Mutating an antibody Fv against a CopY family regulator

The surface this antibody covered had two main parts: a helix face carrying small and hydrophobic side chains, and a neighbouring pair of strands rich in arginine, lysine, glutamine and tyrosine. It belongs to a CopY family transcriptional regulator from Eubacteriales, possibly just one domain of the protein. Every structure and binding outcome here was computed, with no experimental measurement behind it.

Target sequence: MGNNDNIKRLPDAELEIMKELWAAGEPLTRPQLEQRLARKSWTSTTLLALLARLESKGFVSRQKQGKGYLYAAAVTRQEYLPVESRSALGRMFGGSARNLVAALAETHALSDTDIDELAAYLEQLRRKG

Starting Fv: VH: QVQLQQSGAELVKPGASVKLSCKASGYTFTIFSMYWVKQRPGQGLEWIGEISPGNGETNFNEKFKSKATLTVDKSSSTAYMQLSSLTSEDSAVYYCTRGLLMDYWGQGTLVTVSA VL: DIQMTQSPASLSVSVGETVTITCRASENIYNALAWYQQKQGKSPQLLVYAADTLEDGVPSRFSGSGSGTQYSLKINSLQSEDFGSYYCQHYDEGSLTFGGGTKLEIK

Here is the predicted structure of the unmutated complex.
């Protein structure tokens, strides 16, 4: 079993923090994170509690640097995406990838380029199988 | 599973130094800060300090700044605390624990300072 | 420096009773407070963080509450495994302070 089998889905609030850490691509201080998450209207203590929870789950590293602390993602976006994708597929689409794609098509969320890329990728998967 | 395995009990004389170890397993050592906590008999818990294993930076309770030295060895996933100039006031159980929430603790190391 | 004053220092109770332990901070700590349980001869274990959030695996008979300078841990319908010592702790990025502890004993 690989590390992906041990990665669990995050509650939405914690995932919002991880998205900002992944987008930054570098360690951030708590005030820098607060500013990037200003729309959430979280207090400093709320953000600290969420960061501490993410640390305990192994998603975030917390290191002292000078007078402050730096927070960095310890689980990459690529390591996490399969977990979120499987959860969404299972919960909202009954495990049916066809139903997910159909829903995207109904909302015109799939461009012709998207369709071509998906078709090519699916053909690649069939040849491996 | 996460485990913090501490070194065995120490019996030492006043004025000496002792170096305690805390070997981490079951997680990526450099992700979590390591905290050290003192507990004297009949007294509660006291935070000593923390060390960030990734860069070795430390932060101390002012009370312990001249008493304790914290280091890590990343290759063995082991944190160390050296206590210097020991007195009877240093007789206690010393714990290592990880992360700001201290979700996992070592089993403790008893240090007895006796003439 | 933030001081944490915990009360009572000890308490004798019977299985099945409801217990409340309190912790007072010297200034507003904005719910940055954790509770730990230490059974006799064992290491402490995290029960609650952020004043009211239960750690995974902690029985629901435990609850934390409070705000500002006043915080409480409540144990409903005490079980035999709940006897031991309890500590509150203020946590912050640069400092941590434990309360003095509450020893919970069998009456």
């Amino acid at each position: 079993m690989g590390n992906n089998d041990n990665i669990k889905r995050l509650p939405d609030a914690e995932l919002e923090i991880m998205k900002e850490l992944w987008a930054a691509g570098e360690p951030l201080t708590r005030p820098q994170l607060e500013q990037r998450l200003a729309r959430k209207s979280w207090t400093s203590t709320t953000l600290l509690a969420l960061l501490a929870r993410l640390e305990s789950k192994g998603f975030v590293s917390r290191q002292k640097q000078g007078k402050g602390y730096l927070y960095a993602a310890a689980v990459t976006r690529q390591e996490y995406l399969p977990v979120e994708s499987r959860s969404a597929l299972g919960r909202m689409f009954g495990g049916s990838a066809r139903n997910l794609v159909a829903a995207l098509a109904e909302t015109h969320a799939l461009s012709d380029t998207d369709i071509d890329e998906l078709a090519a990728y699916l053909e690649q998967l069939r040849r491996k199988g | 599973q996460v485990q913090l395995q501490q070194s065995g009990a120490e019996l030492v004389k006043p004025g000496a130094s002792v170096k305690l170890s805390c070997k981490a397993s079951g997680y990526t050592f450099t992700i979590f800060s390591m905290y050290w906590v003192k507990q004297r008999p009949g007294q509660g818990l006291e935070w000593i300090g923390e060390i960030s294993p990734g860069n070795g930076e430390t932060n101390f309770n002012e009370k312990f700044k001249s008493k304790a030295t914290l280091t890590v060895d990343k290759s063995s996933s082991t944190a160390y605390m050296q206590l210097s100039s020991l007195t009877s006031e240093d007789s206690a159980v010393y714990y290592c624990t990880r992360g700001l929430l201290m979700d996992y603790w070592g089993q403790g190391t008893l240090v007895t300072v006796s003439a | 420096d933030i001081q944490m004053t915990q009360s009572p220092a000890s308490l004798s109770v019977s299985v099945g009773e409801t217990v409340t332990i309190t912790c007072r901070a010297s200034e507003n700590i904005y719910n940055a407070l954790a509770w730990y349980q230490q059974k006799q001869g064992k290491s402490p274990q995290l029960l609650v963080y952020a004043a009211d959030t239960l750690e995974d695996g902690v029985p629901s008979r435990f609850s934390g509450s409070g705000s500002g300078t006043q915080y409480s841990l409540k144990i409903n319908s005490l079980q035999s495994e709940d006897f031991g010592s309890y500590y509150c702790q203020h946590y912050d990025e640069g400092s941590l302070t434990f309360g003095g502890g509450t020893k919970l004993e069998i009456k």

Numbering runs sequentially along each chain, without a standard antibody scheme. Binder residues are labelled heavy or light.

In the starting model, heavy CDR-H1 and CDR-H2 followed the target strand from Ser61 to Lys64, while heavy Leu100 and Leu101 in CDR-H3 rested against the helix near target Ala52. Light Glu93 reached target Arg30, Tyr69 and Tyr71.

Round 1. With heavy F32G and L101F, the variant's predicted binding fell far below that of the starting design. Heavy Phe32 had rested on target Glu55 and Ser56, and heavy Leu101 on target Ala52. The variant could not be placed reliably, so its contacts were unknown. Removing one ring and crowding the helix with another could each have hurt. Both were dropped.

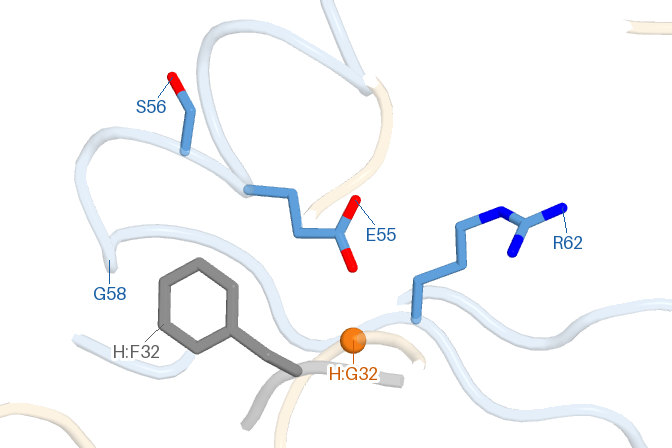
Heavy F32G, laid onto the earlier pose near target Glu55, Ser56, Gly58 and Arg62, with the old side chain gray, the new one orange and target residues blue. The close-ups each come from a single predicted structure, whose polar contacts are dashed; the text goes by what most predictions agree on, which may be fewer bonds.

Round 2. Carrying light G94D, the Fv was predicted to be a stronger binder, and it became the best design so far. This CDR-L3 position only grazed target Tyr69 both before and after, so the contacts did not explain the gain. Aspartate may have steadied the loop or suited the basic residues nearby.

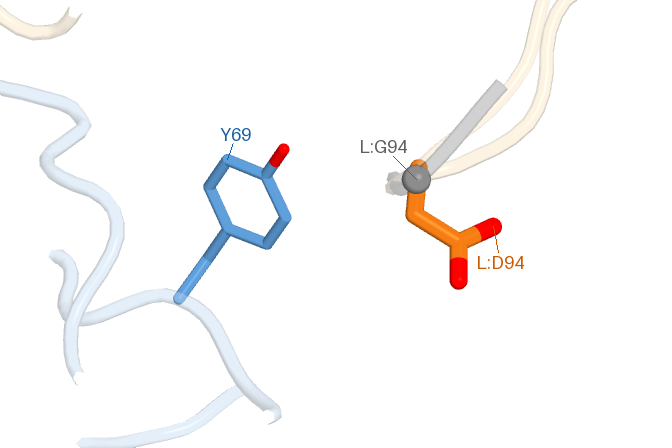
Light G94D beside target Tyr69.

Round 3. Heavy I31L with E50I made the modelled binder stick far less tightly, and neither was kept. Heavy Leu31 retained the isoleucine's contacts with target Ser61 and Ala74, though not Gly58. In CDR-H2, heavy Glu50 had formed a salt bridge with target Arg62 and a hydrogen bond with Tyr69, and isoleucine could make neither. Heavy Asn59 also lost its bond to that tyrosine. I would suspect the missing carboxylate, although it was not tested alone.

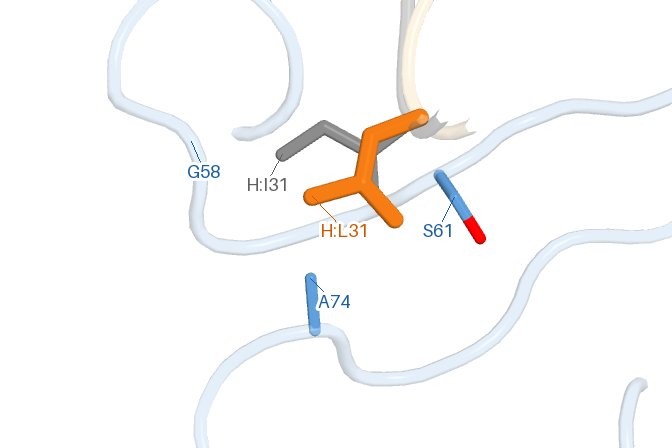
Heavy I31L with target Gly58, Ser61 and Ala74.

Round 4. After light Y30D and A32L, both in CDR-L1, predicted affinity was higher, and both were carried forward. Light Asp30 still touched target Thr45 but lacked the backbone hydrogen bond seen with tyrosine. Light Leu32 reached beyond Thr45 to target Ala49, and heavy Ile31 gained a backbone hydrogen bond with target Arg62. Leucine plausibly covered the helix better than alanine, but the credit belonged to the pair.

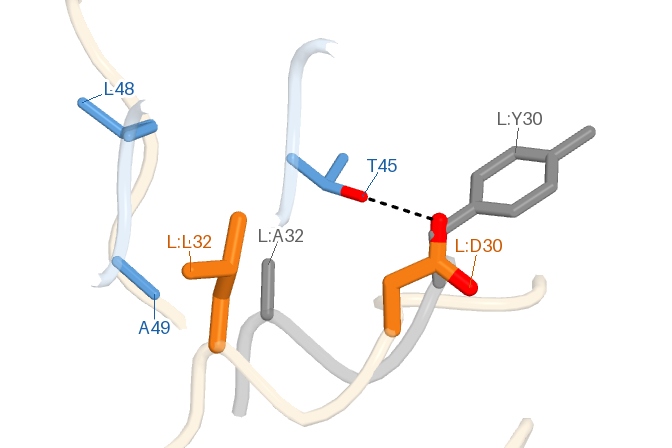
Light A32L and Y30D with target Thr45, Leu48 and Ala49.

Round 5. The heavy L100W mutant was expected to bind about as avidly as the best design so far, and was not adopted. Tryptophan kept the leucine's contacts with target Ala52, Arg62 and Glu55, and added Leu48, Leu51 and Tyr71. However, heavy Ile31 and Ser33 lost their hydrogen bonds to the backbone of target Arg62. The extra hydrophobic contact may have been offset by a looser hold on the strand.

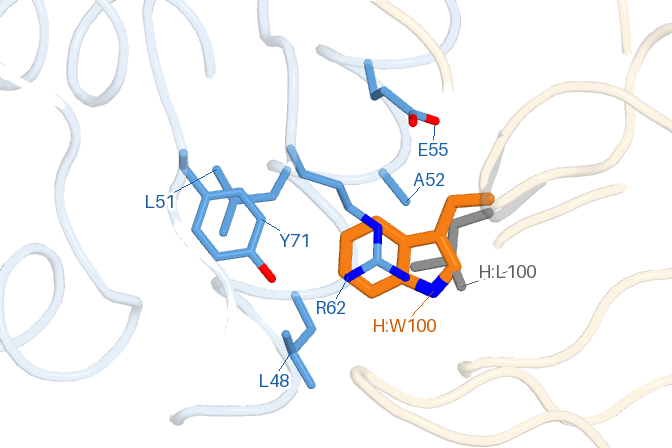
Heavy L100W among target Leu48, Leu51, Ala52, Glu55, Arg62 and Tyr71.

Round 6. Heavy L100Y reduced the predicted affinity, so leucine stayed. Tyrosine still met target Ala52 and Arg62, but the backbone bond to Glu55 disappeared, as did the bond from heavy Ile31 to target Arg62. Tyrosine seemed to bring the disturbance of a large ring without tryptophan's compensating hydrophobic reach.

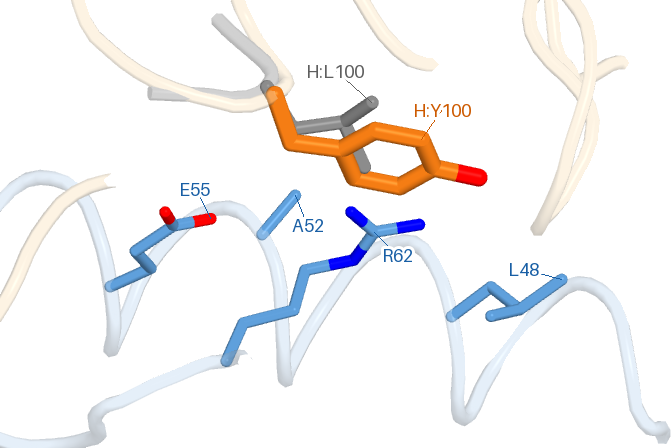
Heavy L100Y near target Leu48, Ala52, Glu55 and Arg62.

Round 7. The variant with heavy N59T and light D94L underperformed the best design so far in predicted binding and was discarded. Heavy Thr59 preserved the hydrogen bond to target Tyr69 and added one to Lys64, while light Leu94 touched Tyr69 as aspartate had. The likelier trouble was at target Arg62, which lost its salt bridge with heavy Glu50 and its backbone bonds with heavy Ile31 and Ser33. Either mutation could have caused that shift.

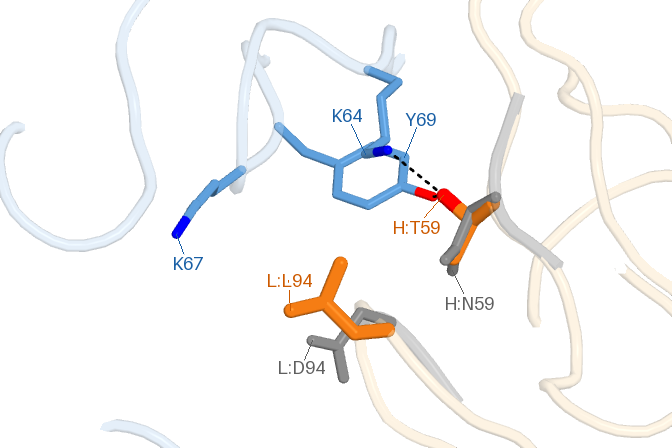
Heavy N59T and light D94L near target Lys64, Lys67 and Tyr69.

Round 8. Carrying heavy G54K and L101F, the Fv was predicted to be a far weaker binder, and both were rejected. Heavy Gly54 had only brushed target Gln63, and heavy Leu101 had sat against target Ala52. No trustworthy complex emerged, as in round 1, which shared L101F. That cast suspicion on the phenylalanine, though a lysine replacing a loop glycine beside a basic strand could also have been costly.

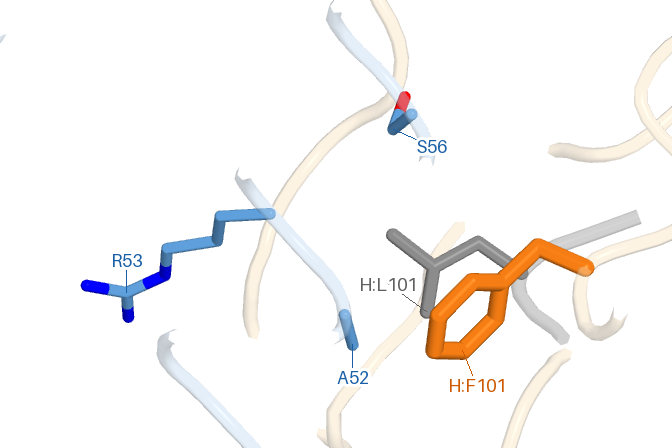
Heavy L101F near target Ala52, Arg53 and Ser56.

Round 9. Heavy N55F left the modelled binder sticking much as before, and was not retained. The asparagine's hydrogen bond to the backbone of target Lys64 gave way to a glancing contact with Gln65. Meanwhile, heavy Gly54 gained a backbone bond to target Gln63 and heavy Ser52 settled against Lys64, so CDR-H2 apparently made up the loss.

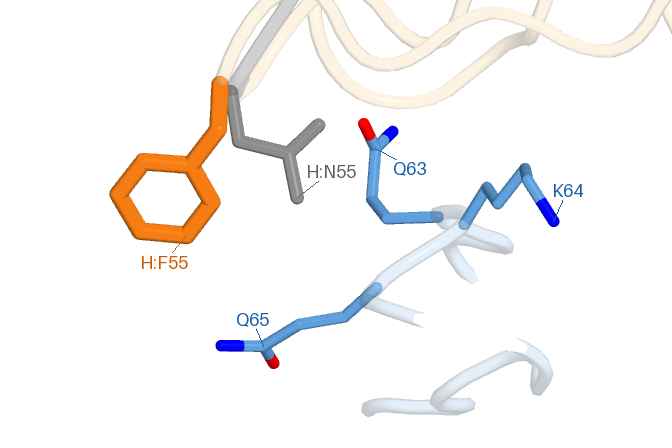
Heavy N55F beside target Gln63, Lys64 and Gln65.

Round 10. After heavy I31H and S33N, computed affinity was higher, making this the best design so far. Heavy His31 kept the isoleucine's contacts with target Ser61 and Ala74 and its backbone bond with Arg62. Heavy Asn33 gave up serine's bond to that arginine's backbone and only skimmed the surrounding residues. Heavy Leu100 regained contact with target Leu48, but these changes did not clearly account for the improvement or assign it to either mutation.

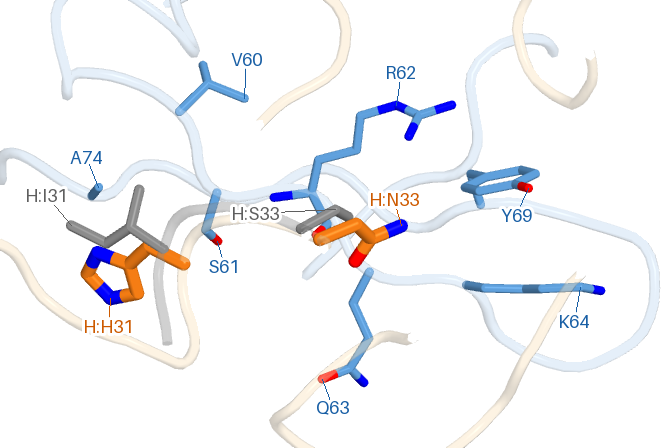
Heavy I31H and S33N along target Val60 to Lys64, with Tyr69 and Ala74.

Round 11. The light T53A mutant was expected to bind much as the best design so far did, and threonine stayed. Neither side chain at this CDR-L2 position made lasting contact with the target. Salt bridges from light Glu55 and Asp56 to target Arg53 appeared without benefit, perhaps because exposed charge pairs compete with water.

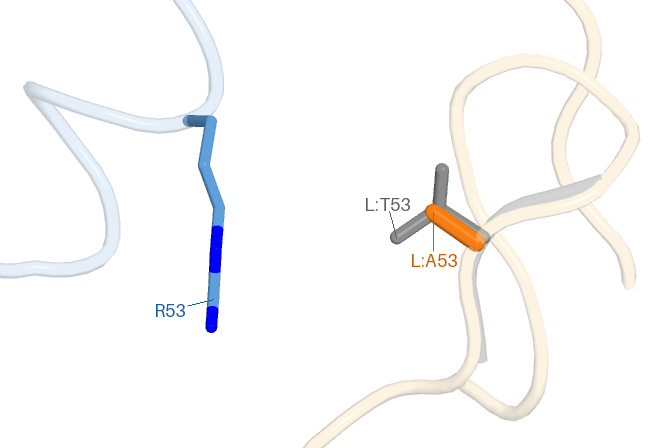
Light T53A and target Arg53.

Round 12. Heavy S52T with light D30R reduced the predicted affinity, and both were set aside. Heavy Thr52 reproduced serine's contacts with target Gln63 and Lys64, and light Arg30 still touched target Thr45. Yet heavy His31 lost its backbone bond with target Arg62, and heavy Asn55 left Gln63. The added methyl might have nudged the loops, or the positive charge might have suited this basic site poorly.

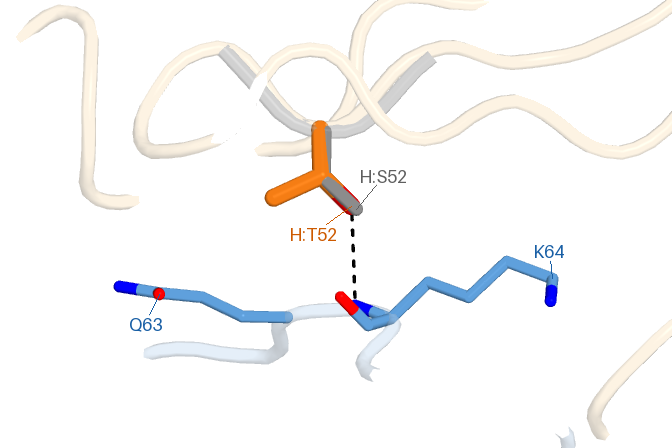
Heavy S52T beside target Gln63 and Lys64.

Round 13. The heavy N55K and light D94G variant fell short of the best design so far in predicted binding, and was dropped. Heavy Lys55 lost asparagine's hold on target Gln63 and Lys64, and light Gly94 had only faint contact with target Tyr69. Heavy His31 and light Glu93 both lost backbone bonds to target Arg62. The reversion undid the gain of round 2, which may have sufficed, though lysine near target Lys64 could have added repulsion.

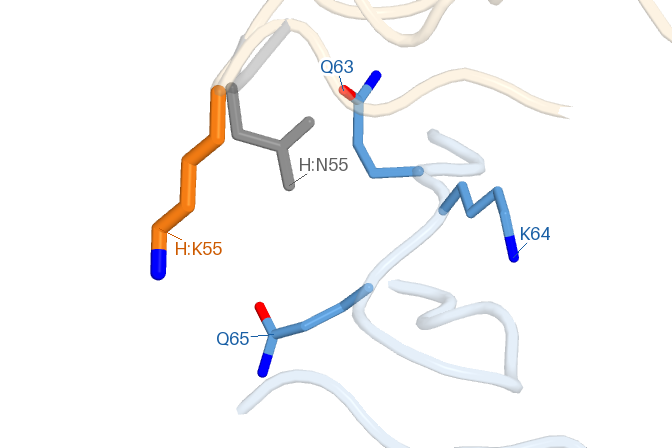
Heavy N55K near target Gln63, Lys64 and Gln65.

Round 14. With light D30E, the Fv was predicted to be no different a binder, so aspartate remained. Glutamate kept the charge and the contact with target Thr45, and added a hydrogen bond to it. That bond may have been worth little once the longer, more flexible side chain had to be held still.

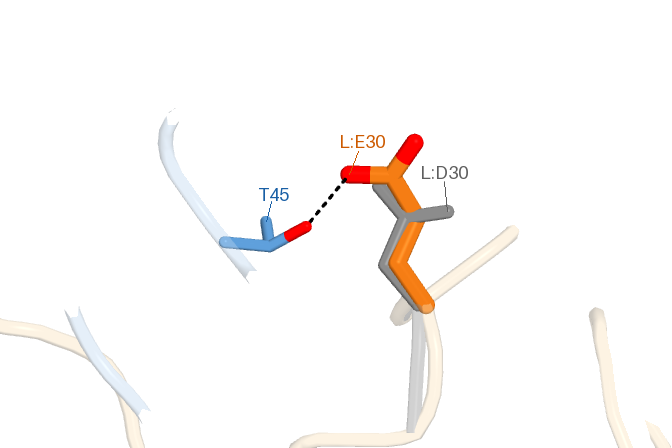
Light D30E beside target Thr45.

Round 15. Heavy F32W left the binder sticking about as tightly in the model, and was not taken forward. Tryptophan lay against target Glu55 as phenylalanine had, hydrogen bonded to its backbone and reached Gly58. The end of this helix seemed to accommodate either ring without rewarding the larger one.

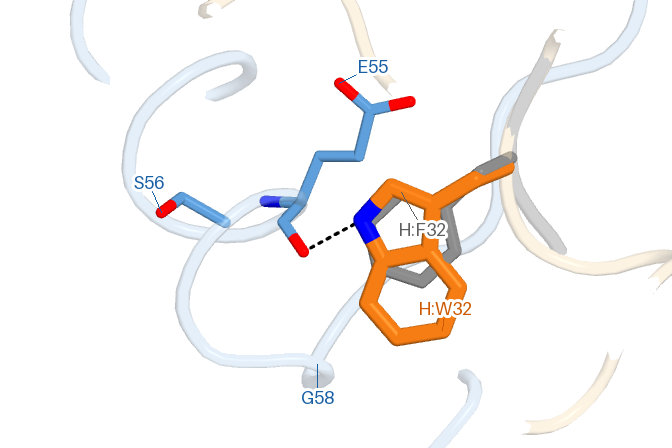
Heavy F32W with target Glu55, Ser56 and Gly58.

Round 16. After heavy Y35W and light E93F, predicted affinity was lower, and neither was kept. Heavy Trp35 lost tyrosine's hydrogen bond to target Arg62. Light Phe93 still touched target Arg30 and Leu48 and kept its backbone bond to Arg62, but lost glutamate's salt bridge with Arg30, hydrogen bond to Tyr71 and contact with Tyr69. Both mutations removed polar partners from target arginines, so either could have contributed.

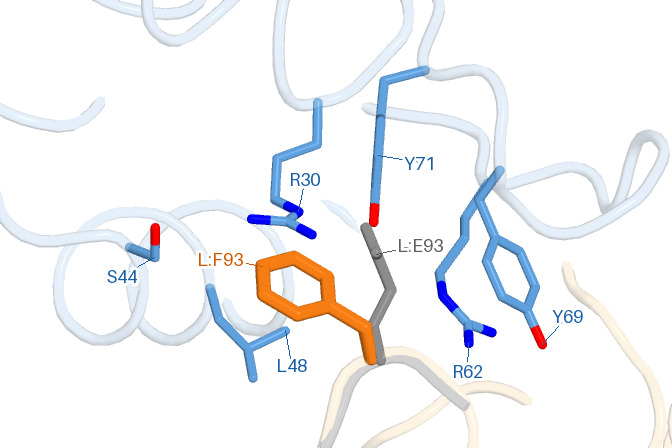
Light E93F among target Arg30, Ser44, Leu48, Arg62, Tyr69 and Tyr71.

Round 17. The heavy L100Y and L101F mutant was expected to bind far less avidly, and was rejected. Heavy Tyr100 traded contact with target Leu48 for Ala52, which heavy Phe101 also touched. Further off, heavy His31 and Asn59 lost their bonds to target Arg62 and Tyr69. L100Y alone had cost less on an earlier design, suggesting that the second ring worsened the fit, perhaps by levering the Fv off the strands.

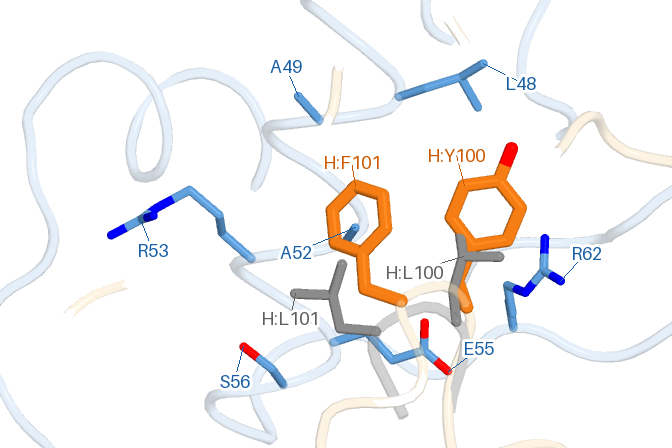
Heavy L100Y and L101F along target Leu48, Ala49, Ala52, Arg53, Glu55, Ser56 and Arg62.

The best design overall came from round 10 and carried heavy I31H and S33N with light Y30D, A32L and G94D. Its modelled interface was confident, and its predicted binding was far better than that of the starting Fv.

Final Fv: VH: QVQLQQSGAELVKPGASVKLSCKASGYTFTHFNMYWVKQRPGQGLEWIGEISPGNGETNFNEKFKSKATLTVDKSSSTAYMQLSSLTSEDSAVYYCTRGLLMDYWGQGTLVTVSA VL: DIQMTQSPASLSVSVGETVTITCRASENIDNLLAWYQQKQGKSPQLLVYAADTLEDGVPSRFSGSGSGTQYSLKINSLQSEDFGSYYCQHYDEDSLTFGGGTKLEIK

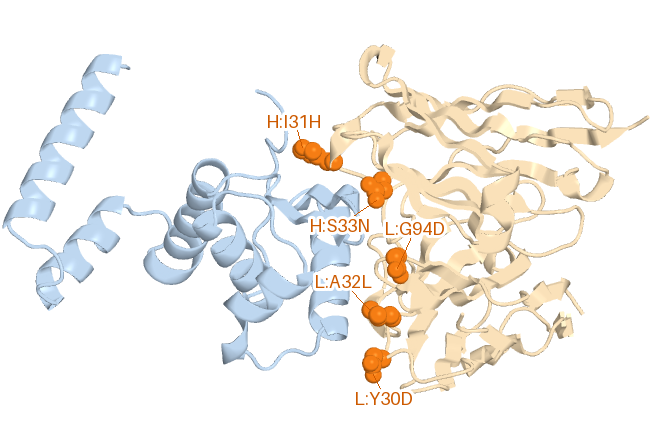
The whole final complex, with the target pale blue, the binder pale orange and the side chains that differ from the start as orange spheres.

For this target, the predictions favored polar partners around Arg62, Tyr69 and Arg30, supplied by heavy Glu50, Tyr35 and Asn59 and light Glu93. They also favored aspartate over glycine at light 94, the only gain traced to a single mutation. Along the target strand, the preferred arrangement had heavy His31 and Asn33 together, with small polar heavy Ser52 and Asn55 bonding to the backbone of Lys64, although the latter was replaceable.

Against the helix, the models favored leucines at heavy 100 and 101, an aromatic ring at heavy 32, and light Leu32 paired with an acidic residue at light 30. Tryptophan at heavy 32 or 100 was tolerated but gained nothing. They disfavored tyrosine at heavy 100 and every combination that included phenylalanine at heavy 101, added lysine or arginine, or replaced an interface acid with a hydrophobic residue. Those combinations left individual blame uncertain, but weaker variants repeatedly lost bonds to target Arg62, making it the first place to inspect in a new model.